The target was a STAS/SEC14 domain-containing protein from the bacterium Mesonia, possibly one domain of a longer chain. The site addressed here lay on two helices and the loop before the first of them. Its chemistry was mixed: Leu70, Met96, Tyr99 and Phe103 offered greasy and aromatic surface, while Arg92 and Arg102 carried positive charge and Asp95 negative charge. A binder therefore had to bury nonpolar side chains without leaving the charged groups unanswered. The starting binder was a minibinder of three helices, all of which contributed contacts.

Target sequence: MPRTSPIIVISNEISTVEIYESYAISTITEGLALDHEHIDWFSDLFDKYYPNTKFGYIANRVNAYSINPLTYYRTAQYKNLSAFAIVCKSQRQKDMAFYEKRFYNKPFNVFMEIENAINWVEETI

Starting binder sequence: NNLTPEEVDAIMAELLKELSESPFADGPMRDFMRDMEAALDRGGTEADINQVFVDLVEALKEAVPAYRRQKALQQ

The predicted pose of the binder on its target:
């Protein structure tokens, strides 16, 4: 559970992202096929809000969307991103996220509840 | 193929240093995602899942020479 309200909420055609002091929670738009061009927007967002601080990213998979797992190799190179968490709503989402993990070479974990993802991120950054 | 998941991951990481943003990876990744979904739908074993990753590695190995040839031919 976030302990306070987010600092800011940013939304566009890709995602709604809640920015907190040391982590961001993202809800990807229903039906989006996440690919390399979308990673540019996330990179710009993180440069703006986390330019000098290590942070975690939490993908809250409320909506159905797909992701090209090769984007994880690019995402892993982002300098301040120190923990990547997926919060799944079903076992099928968890099973797929487990295999997505194999494309990411930094701390990456999968959870069924957002409070557990937040705790893990705060301990890992 | 007798590769462990860890060996597959190491090989895949090396291949993708060149290919991760390249269009030469698009076909292999599309096939991988389809095969992975099918394996999950049929309740595939860990061995079945590892084979999907091995198939990806083999496809990426074939894509590296083609990518390098295309770069060498750029005018």

Structures and effects alike were computed, each effect resting on a structure prediction model's own appraisal of the interface, and nothing was measured. Each mutant was compared with the reference, the best design up to that point.

### Mutant 1: Ile49 to Phe, Asn50 to Glu

Both substitutions fell on binder helix 3. Ile49 had packed against target Tyr99, and Asn50 had made only marginal contact with target Arg102. Our model suggested that the pair enhanced recognition of the target, and the mutant became the reference. Phe49 stayed against Tyr99, while Glu50 formed a salt bridge with Arg102. The added negative charge probably suited the arginine, although the two effects were not separated.

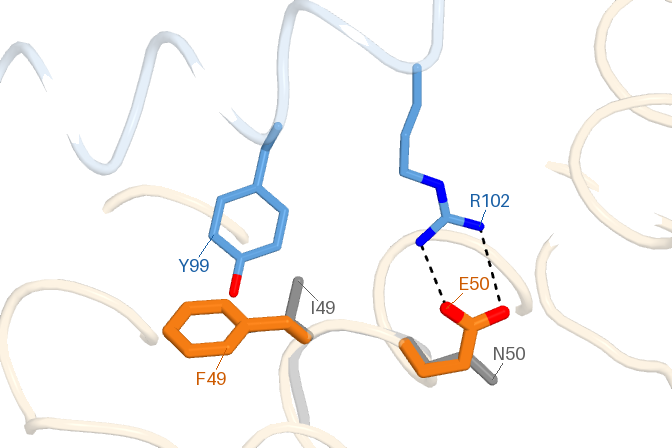
Close-up of Ile49 to Phe and Asn50 to Glu near target Tyr99 and Arg102, with old side chains in gray, new ones in orange and target residues in blue. These views use one predicted model apiece and draw its polar contacts as dashes; the text goes by what most predictions agree on, which may be fewer bonds.

### Mutant 2: Glu37 to Pro, Asp41 to Glu

On binder helix 2, Glu37 lay at the edge of target Arg92, and Asp41 held the same arginine in a salt bridge. Given both substitutions, the variant was expected to fall far short of the reference, which was retained. Neither new side chain was placed reliably, so no new contacts could be read. Proline fits poorly within a helix and may have disturbed it, but the share of each change remained unknown.

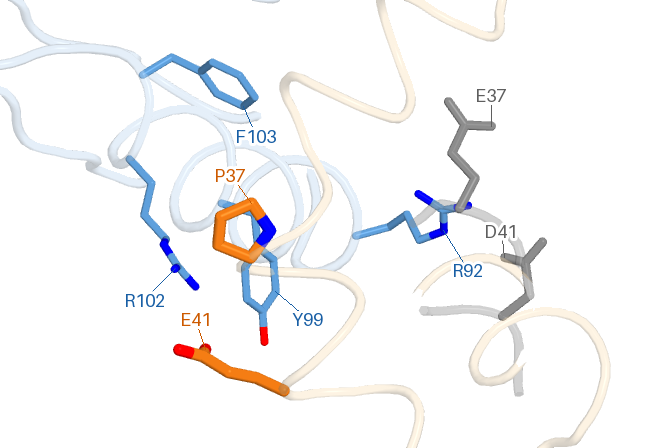
Close-up of Glu37 to Pro and Asp41 to Glu, the variant laid onto the earlier design's pose, with target Arg92, Tyr99, Arg102 and Phe103.

### Mutant 3: Met29 to Lys

Met29, on binder helix 2, had rested against target Pro69, Leu70 and Phe103. Checked in silico, its substitution by lysine looked like a severe binder downgrade, and the reference stood. The model gave Lys29 no dependable position. A likely reason is that a charged side chain was poorly matched to this nonpolar pocket.

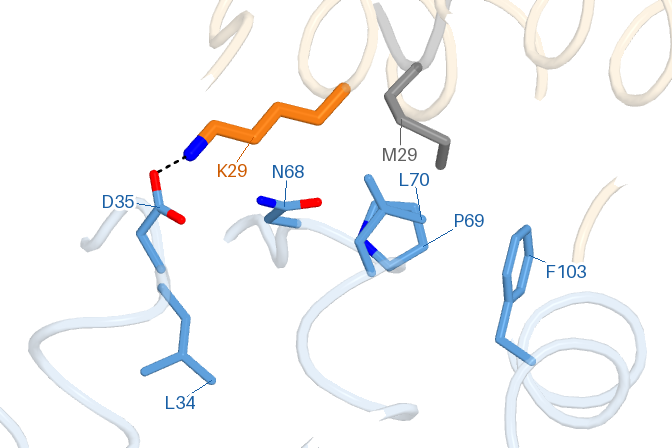
Close-up of Met29 to Lys beside target Leu34, Asp35, Asn68, Pro69, Leu70 and Phe103.

### Mutant 4: Phe32 to Tyr, Glu50 to Tyr

Phe32, on helix 2, had packed against target Phe103, and Glu50, on helix 3, had paired with target Arg102. Due to the two substitutions, the interaction was predicted to be badly undermined, and the reference was kept. Tyr32 still met Phe103, but Tyr50 scarcely reached Arg102, and binder Asp9 also lost its salt bridge to that arginine. New contacts from binder Lys17 to Tyr73 and Glu46 to Tyr99 did not compensate. Loss of negative charge around Arg102 may have contributed, though the substitutions were not tested apart.

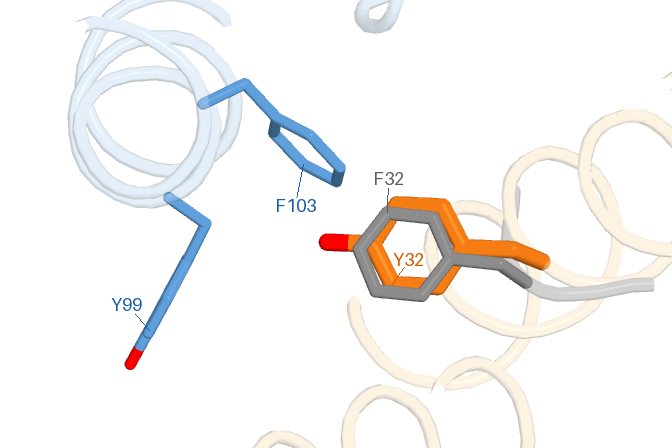
Close-up of Phe32 to Tyr, with target Tyr99 and Phe103.

### Mutant 5: Phe32 to Gln

The same Phe32, packed against target Phe103, was next replaced alone. The computed outcome of glutamine here was a strongly destabilized complex, and the reference did not change. Gln32 had no trustworthy placement. The polar side chain presumably could not replace an aromatic ring facing another aromatic ring.

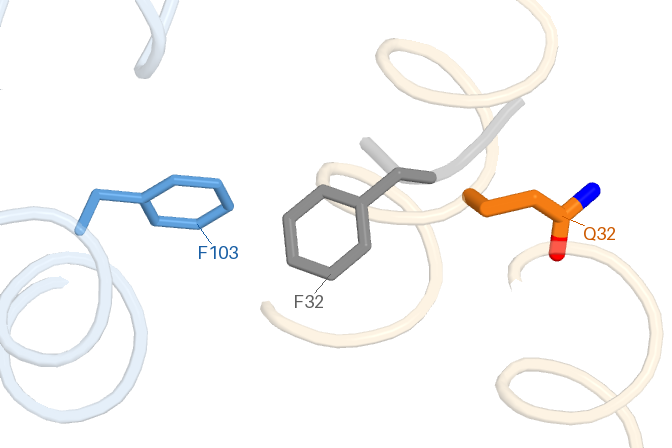
Close-up of Phe32 to Gln, the variant laid onto the earlier design's pose, with target Phe103.

### Mutant 6: Met29 to Ile, Leu40 to Phe

Both positions lay on binder helix 2. Met29 had covered target Pro69, Leu70 and Phe103, and Leu40 had touched Arg92 and Met96. The predicted binding outlook for the pair was positive, and the mutant became the new reference. Ile29 kept Pro69 and Leu70 but gave up Phe103, whereas Phe40 spread over Arg92, Asp95, Met96 and Tyr99. The larger aromatic side chain may account for the wider contact at position 40, but the gain belonged to the pair.

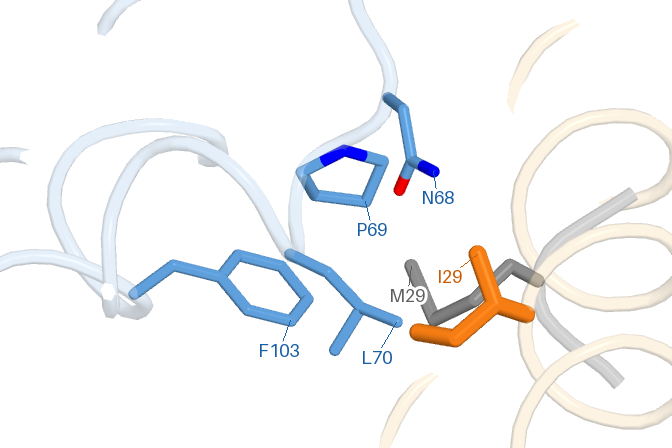
Close-up of Met29 to Ile, with target Asn68, Pro69, Leu70 and Phe103.

### Mutant 7: Pro5 to Asp

Near the start of binder helix 1, the backbone of Pro5 had hydrogen-bonded to target Arg102. Our model suggested that aspartate at this position hindered recognition of the target, and the reference was retained. Asp5 packed against Arg102, but the backbone hydrogen bond was gone and no salt bridge replaced it. That loss may explain the result; opposite charge alone was evidently not enough.

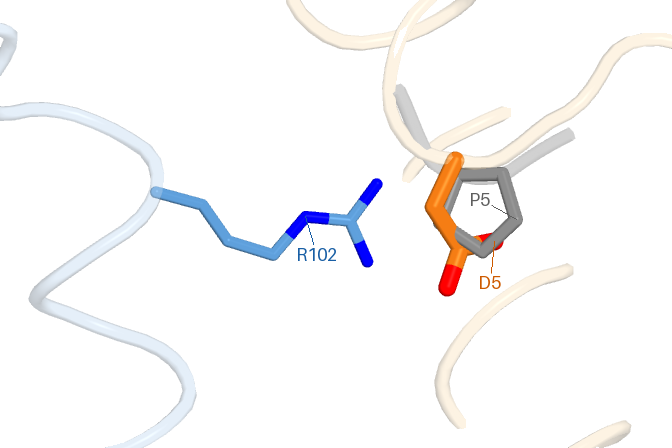
Close-up of Pro5 to Asp beside target Arg102.

### Mutant 8: Met12 to Arg

Met12, on helix 1, had packed against target Phe103. Given its substitution by arginine, the variant was expected to fall well short of the reference, which remained in place. Arg12 could not be positioned with confidence. Putting a positive charge where a nonpolar side chain had met an aromatic one, with Arg102 nearby, was probably unfavorable.

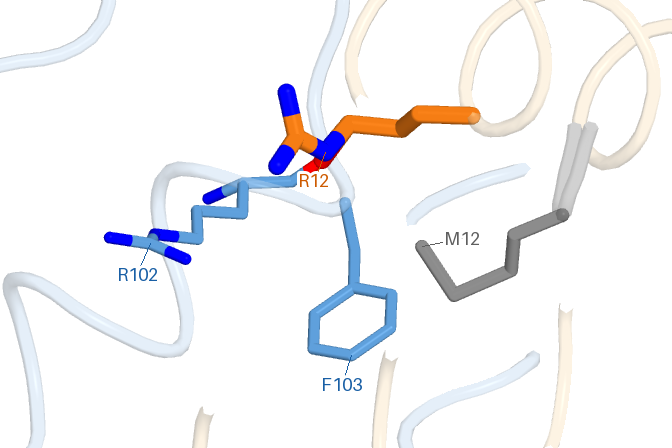
Close-up of Met12 to Arg, with target Arg102 and Phe103.

### Mutant 9: Met12 to Arg, Glu46 to Asp

The arginine at position 12 was tried again, replacing the contact with target Phe103, together with a shorter acid at Glu46 on helix 3, which had only grazed target Tyr99. Checked in silico, the combination looked like a major binder downgrade, and the reference stood. Neither new side chain had a reliable placement. Arg12 had been strongly unfavorable by itself, so the contribution of Asp46 could not be judged.

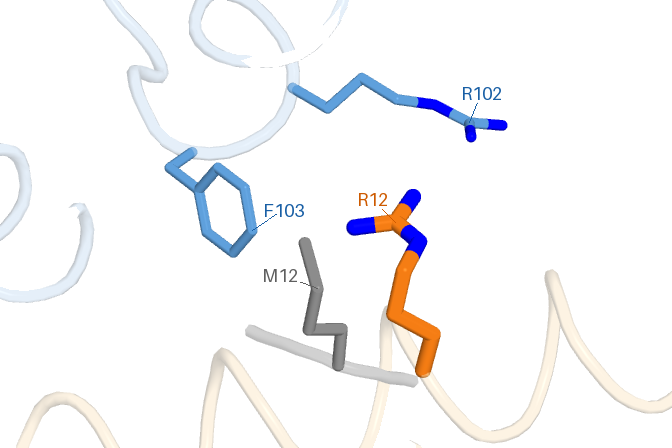
Close-up of Met12 to Arg in the double mutant, with target Arg102 and Phe103.

### Mutant 10: Phe40 to Gln

Phe40, on helix 2, had packed across target Arg92, Asp95, Met96 and Tyr99. Due to its substitution by glutamine, the interaction was predicted to be undermined, and the reference was kept. The Gln40 side chain hydrogen-bonded to the backbone of Arg92 and still packed against Arg92 and Met96, while binder Met33 gained Ile67. The new hydrogen bond apparently did not repay the lost aromatic contact with Asp95 and Tyr99.

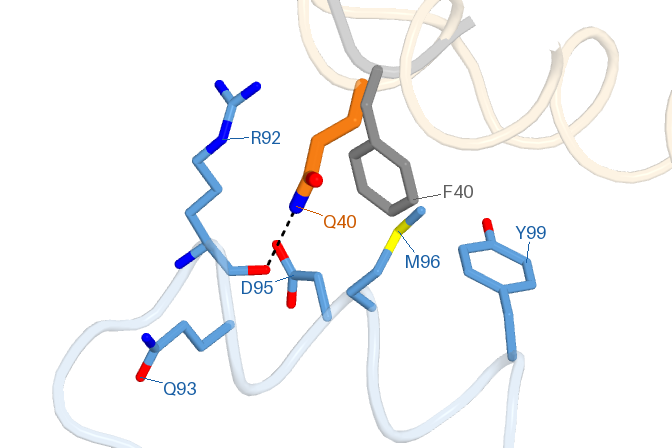
Close-up of Phe40 to Gln among target Arg92, Gln93, Asp95, Met96 and Tyr99.

### Mutant 11: Phe53 to Met

Phe53, on helix 3, had packed against target Tyr99, Arg102 and Phe103. The computed outcome of methionine was a less stable complex, and the reference did not change. Met53 touched the same three residues, so the contacts themselves did not explain the loss. The missing aromatic ring, in a setting with two aromatic neighbors, is a plausible cause.

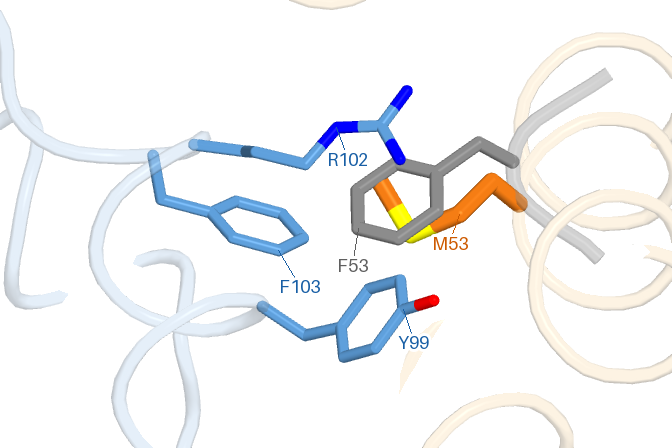
Close-up of Phe53 to Met against target Tyr99, Arg102 and Phe103.

### Mutant 12: Pro23 to Gly

Pro23 sat in the loop between binder helices 1 and 2 and had no steady contact with the target. The predicted binding outlook for glycine was positive, and the mutant became the reference. Gly23 also made no steady target contact, so the interface offered no direct explanation. An indirect effect through the more flexible loop is possible but was not shown.

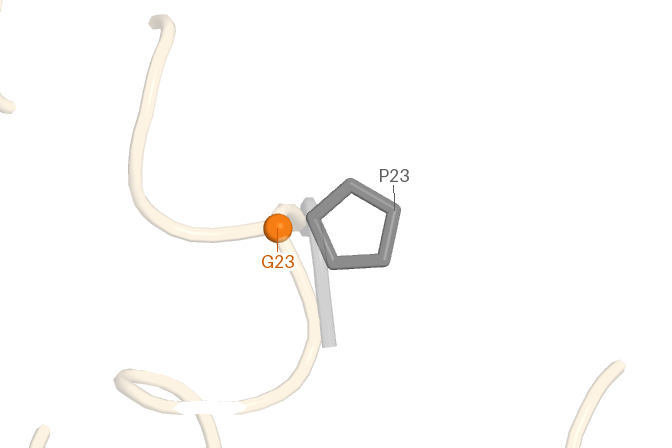
Close-up of Pro23 to Gly in the binder loop, where no target residue lay close enough to be drawn.

### Mutant 13: Phe49 to Leu

Phe49, on helix 3, had packed against target Tyr99. Our model suggested that leucine hindered recognition of the target, and the reference was retained. Leu49 held no steady contact, and the salt bridge between binder Glu37 and target Arg92 was also lost. The smaller, nonaromatic side chain probably served Tyr99 less well.

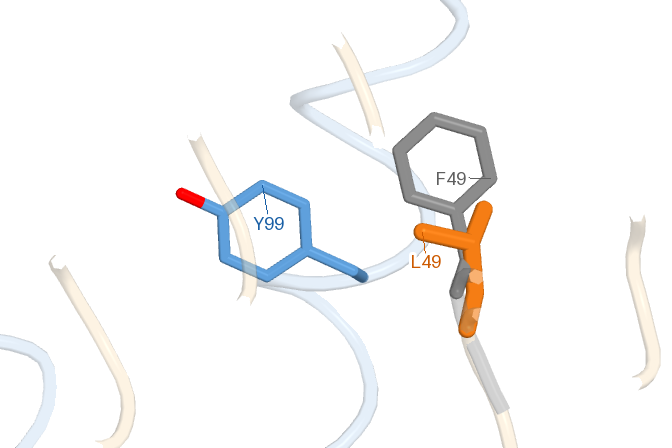
Close-up of Phe49 to Leu near target Tyr99.

### Mutant 14: Ser20 to Phe, Ile29 to Tyr

Ser20, on helix 1, had brushed target Leu70, and Ile29, on helix 2, had packed against Pro69 and Leu70. Given the two larger aromatic side chains, the variant was expected to fall far below the reference, which remained in place. Phe20 reached Tyr73 and Arg74, and Tyr29 added Asn68 to its earlier partners. Contacts had thus increased and did not explain the loss; excess bulk is one possibility, at either position.

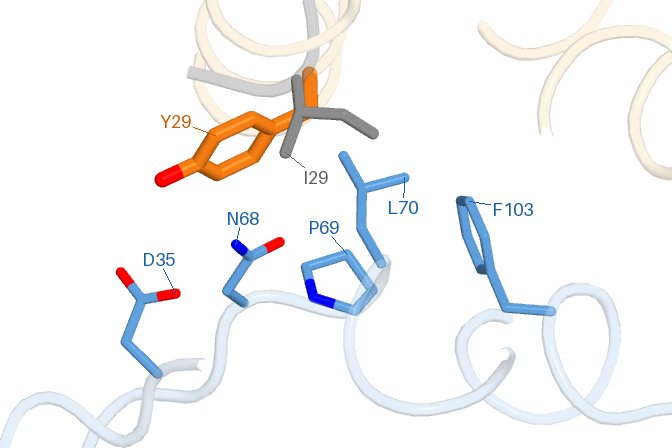
Close-up of Ile29 to Tyr, with target Asp35, Asn68, Pro69, Leu70 and Phe103.

### Mutant 15: Leu16 to Tyr

Leu16, on helix 1, had packed against target Leu70 and Phe103. Checked in silico, tyrosine looked like a severe binder downgrade, and the reference stood. Tyr16 turned up against Tyr73, Arg74 and Gln77 instead, binder Met12 gained Tyr73, and Asp9 no longer packed against Arg102. The bulkier, more polar side chain probably suited the Leu70 and Phe103 surface poorly.

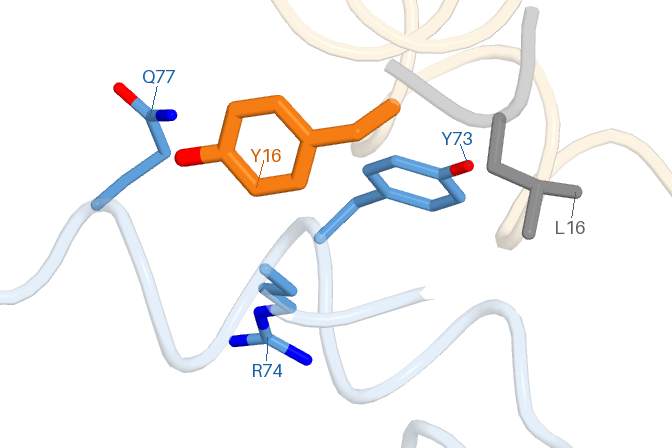
Close-up of Leu16 to Tyr, the old binder laid onto the new pose, with target Tyr73, Arg74 and Gln77.

### Mutant 16: Glu37 to Gln

Glu37, on helix 2, had formed a salt bridge with target Arg92. Due to its substitution by glutamine, the interaction was predicted to be severely undermined, and the reference was kept. Gln37 held no steady contact. Phe40 gained a backbone hydrogen bond to Arg92 but lost Asp95 and Tyr99, while Phe49 moved onto Asp95 and Met96. Loss of the negative charge opposite Arg92 is the simplest explanation.

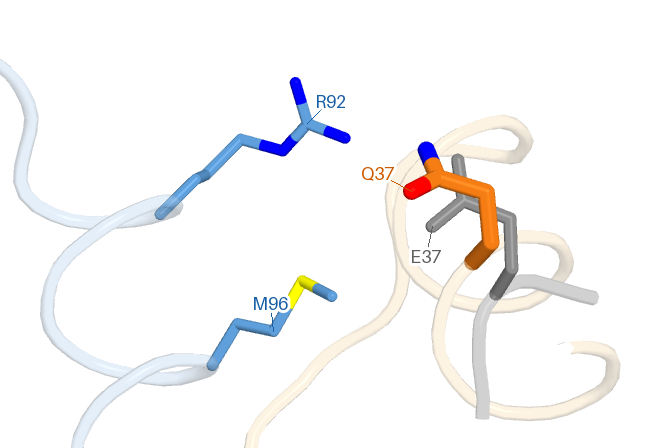
Close-up of Glu37 to Gln, with target Arg92 and Met96.

### Mutant 17: Ile29 to Met, Phe40 to Leu

This mutant restored the starting residues at two helix 2 positions. Ile29 had packed against target Pro69 and Leu70, and Phe40 against Arg92, Asp95, Met96 and Tyr99. The computed outcome was a less stable complex, and the reference did not change. Met29 regained Phe103 and binder Met33 gained Met96, but Leu40 lost Tyr99. The smaller side chain at position 40 may have mattered, although the pair was again inseparable.

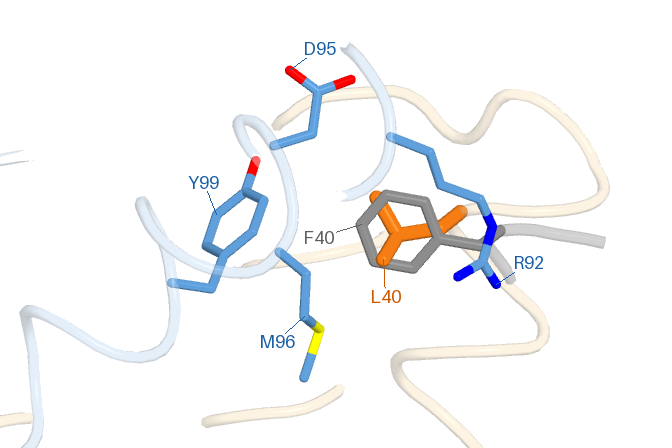
Close-up of Phe40 to Leu, with target Arg92, Asp95, Met96 and Tyr99.

### Mutant 18: Ala13 to Val

Ala13, on helix 1, had no steady contact with the target. The predicted binding outlook for valine was negative, and the reference was retained. Val13 only skimmed target Arg102 and Asn105. Those faint contacts did not explain the loss, though the extra bulk may have been poorly tolerated.

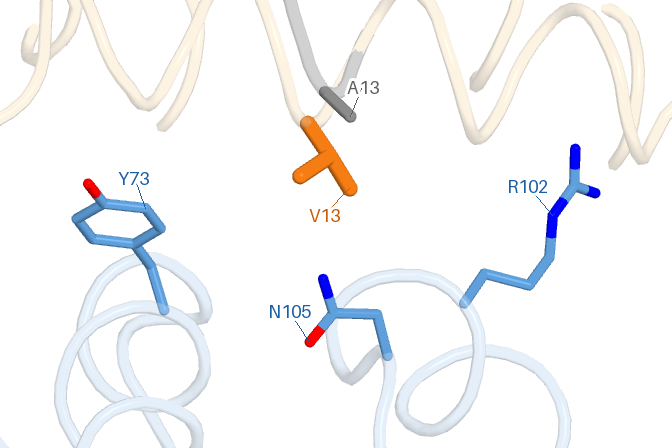
Close-up of Ala13 to Val, with target Tyr73, Arg102 and Asn105.

### The final design and what the site favored

The best design was the reference established by Pro23 to Gly. It also carried Ile49 to Phe, Asn50 to Glu, Met29 to Ile and Leu40 to Phe, and was predicted to be far better than the starting binder.

Final binder sequence: NNLTPEEVDAIMAELLKELSESGFADGPIRDFMRDMEAAFDRGGTEADFEQVFVDLVEALKEAVPAYRRQKALQQ

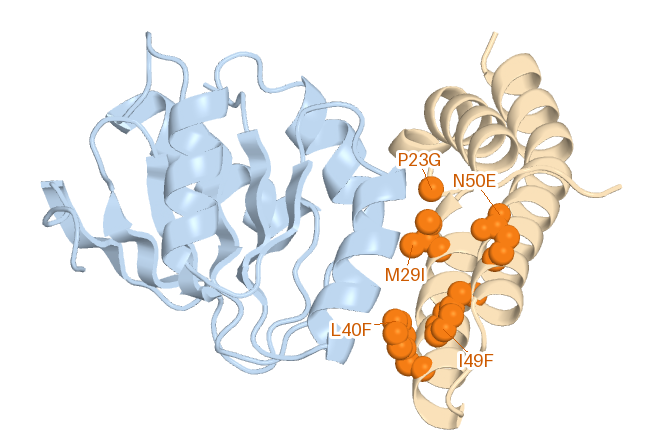
The whole final complex, with the target in pale blue, the binder in pale orange and the side chains that differ from the start as orange spheres.

The predictions favored a nonpolar core flanked by acids. Against target Leu70 and Phe103, the binder needed Met12 and Leu16 on helix 1 and Phe32 on helix 2; arginine at 12, tyrosine at 16 and glutamine at 32 were all strongly disfavored. Position 29, facing Pro69 and Leu70, called for an aliphatic side chain. Lysine failed there in the model, while the preference for isoleucine over methionine rested on paired changes.

Around Tyr99, aromatic side chains were favored: Phe49 over leucine, Phe53 over methionine and Phe40 over glutamine. The advantage of Phe40 over leucine was seen only alongside changes at position 29.

The arginines called for negative charge. Glu37 opposite Arg92 was the clearest case, since glutamine was much worse. Asp41 also paired with Arg92, and Asp9 and Glu50 with Arg102, but these three were never tested in isolation. An acid was no universal remedy, as Asp5 showed.

The predictions therefore advise against placing polar or positively charged groups in the nonpolar core, removing the acid opposite Arg92, or judging a substitution by its number of contacts alone. Positions away from the target also mattered: glycine was favored at 23 and alanine over valine at 13, for reasons the contacts left open.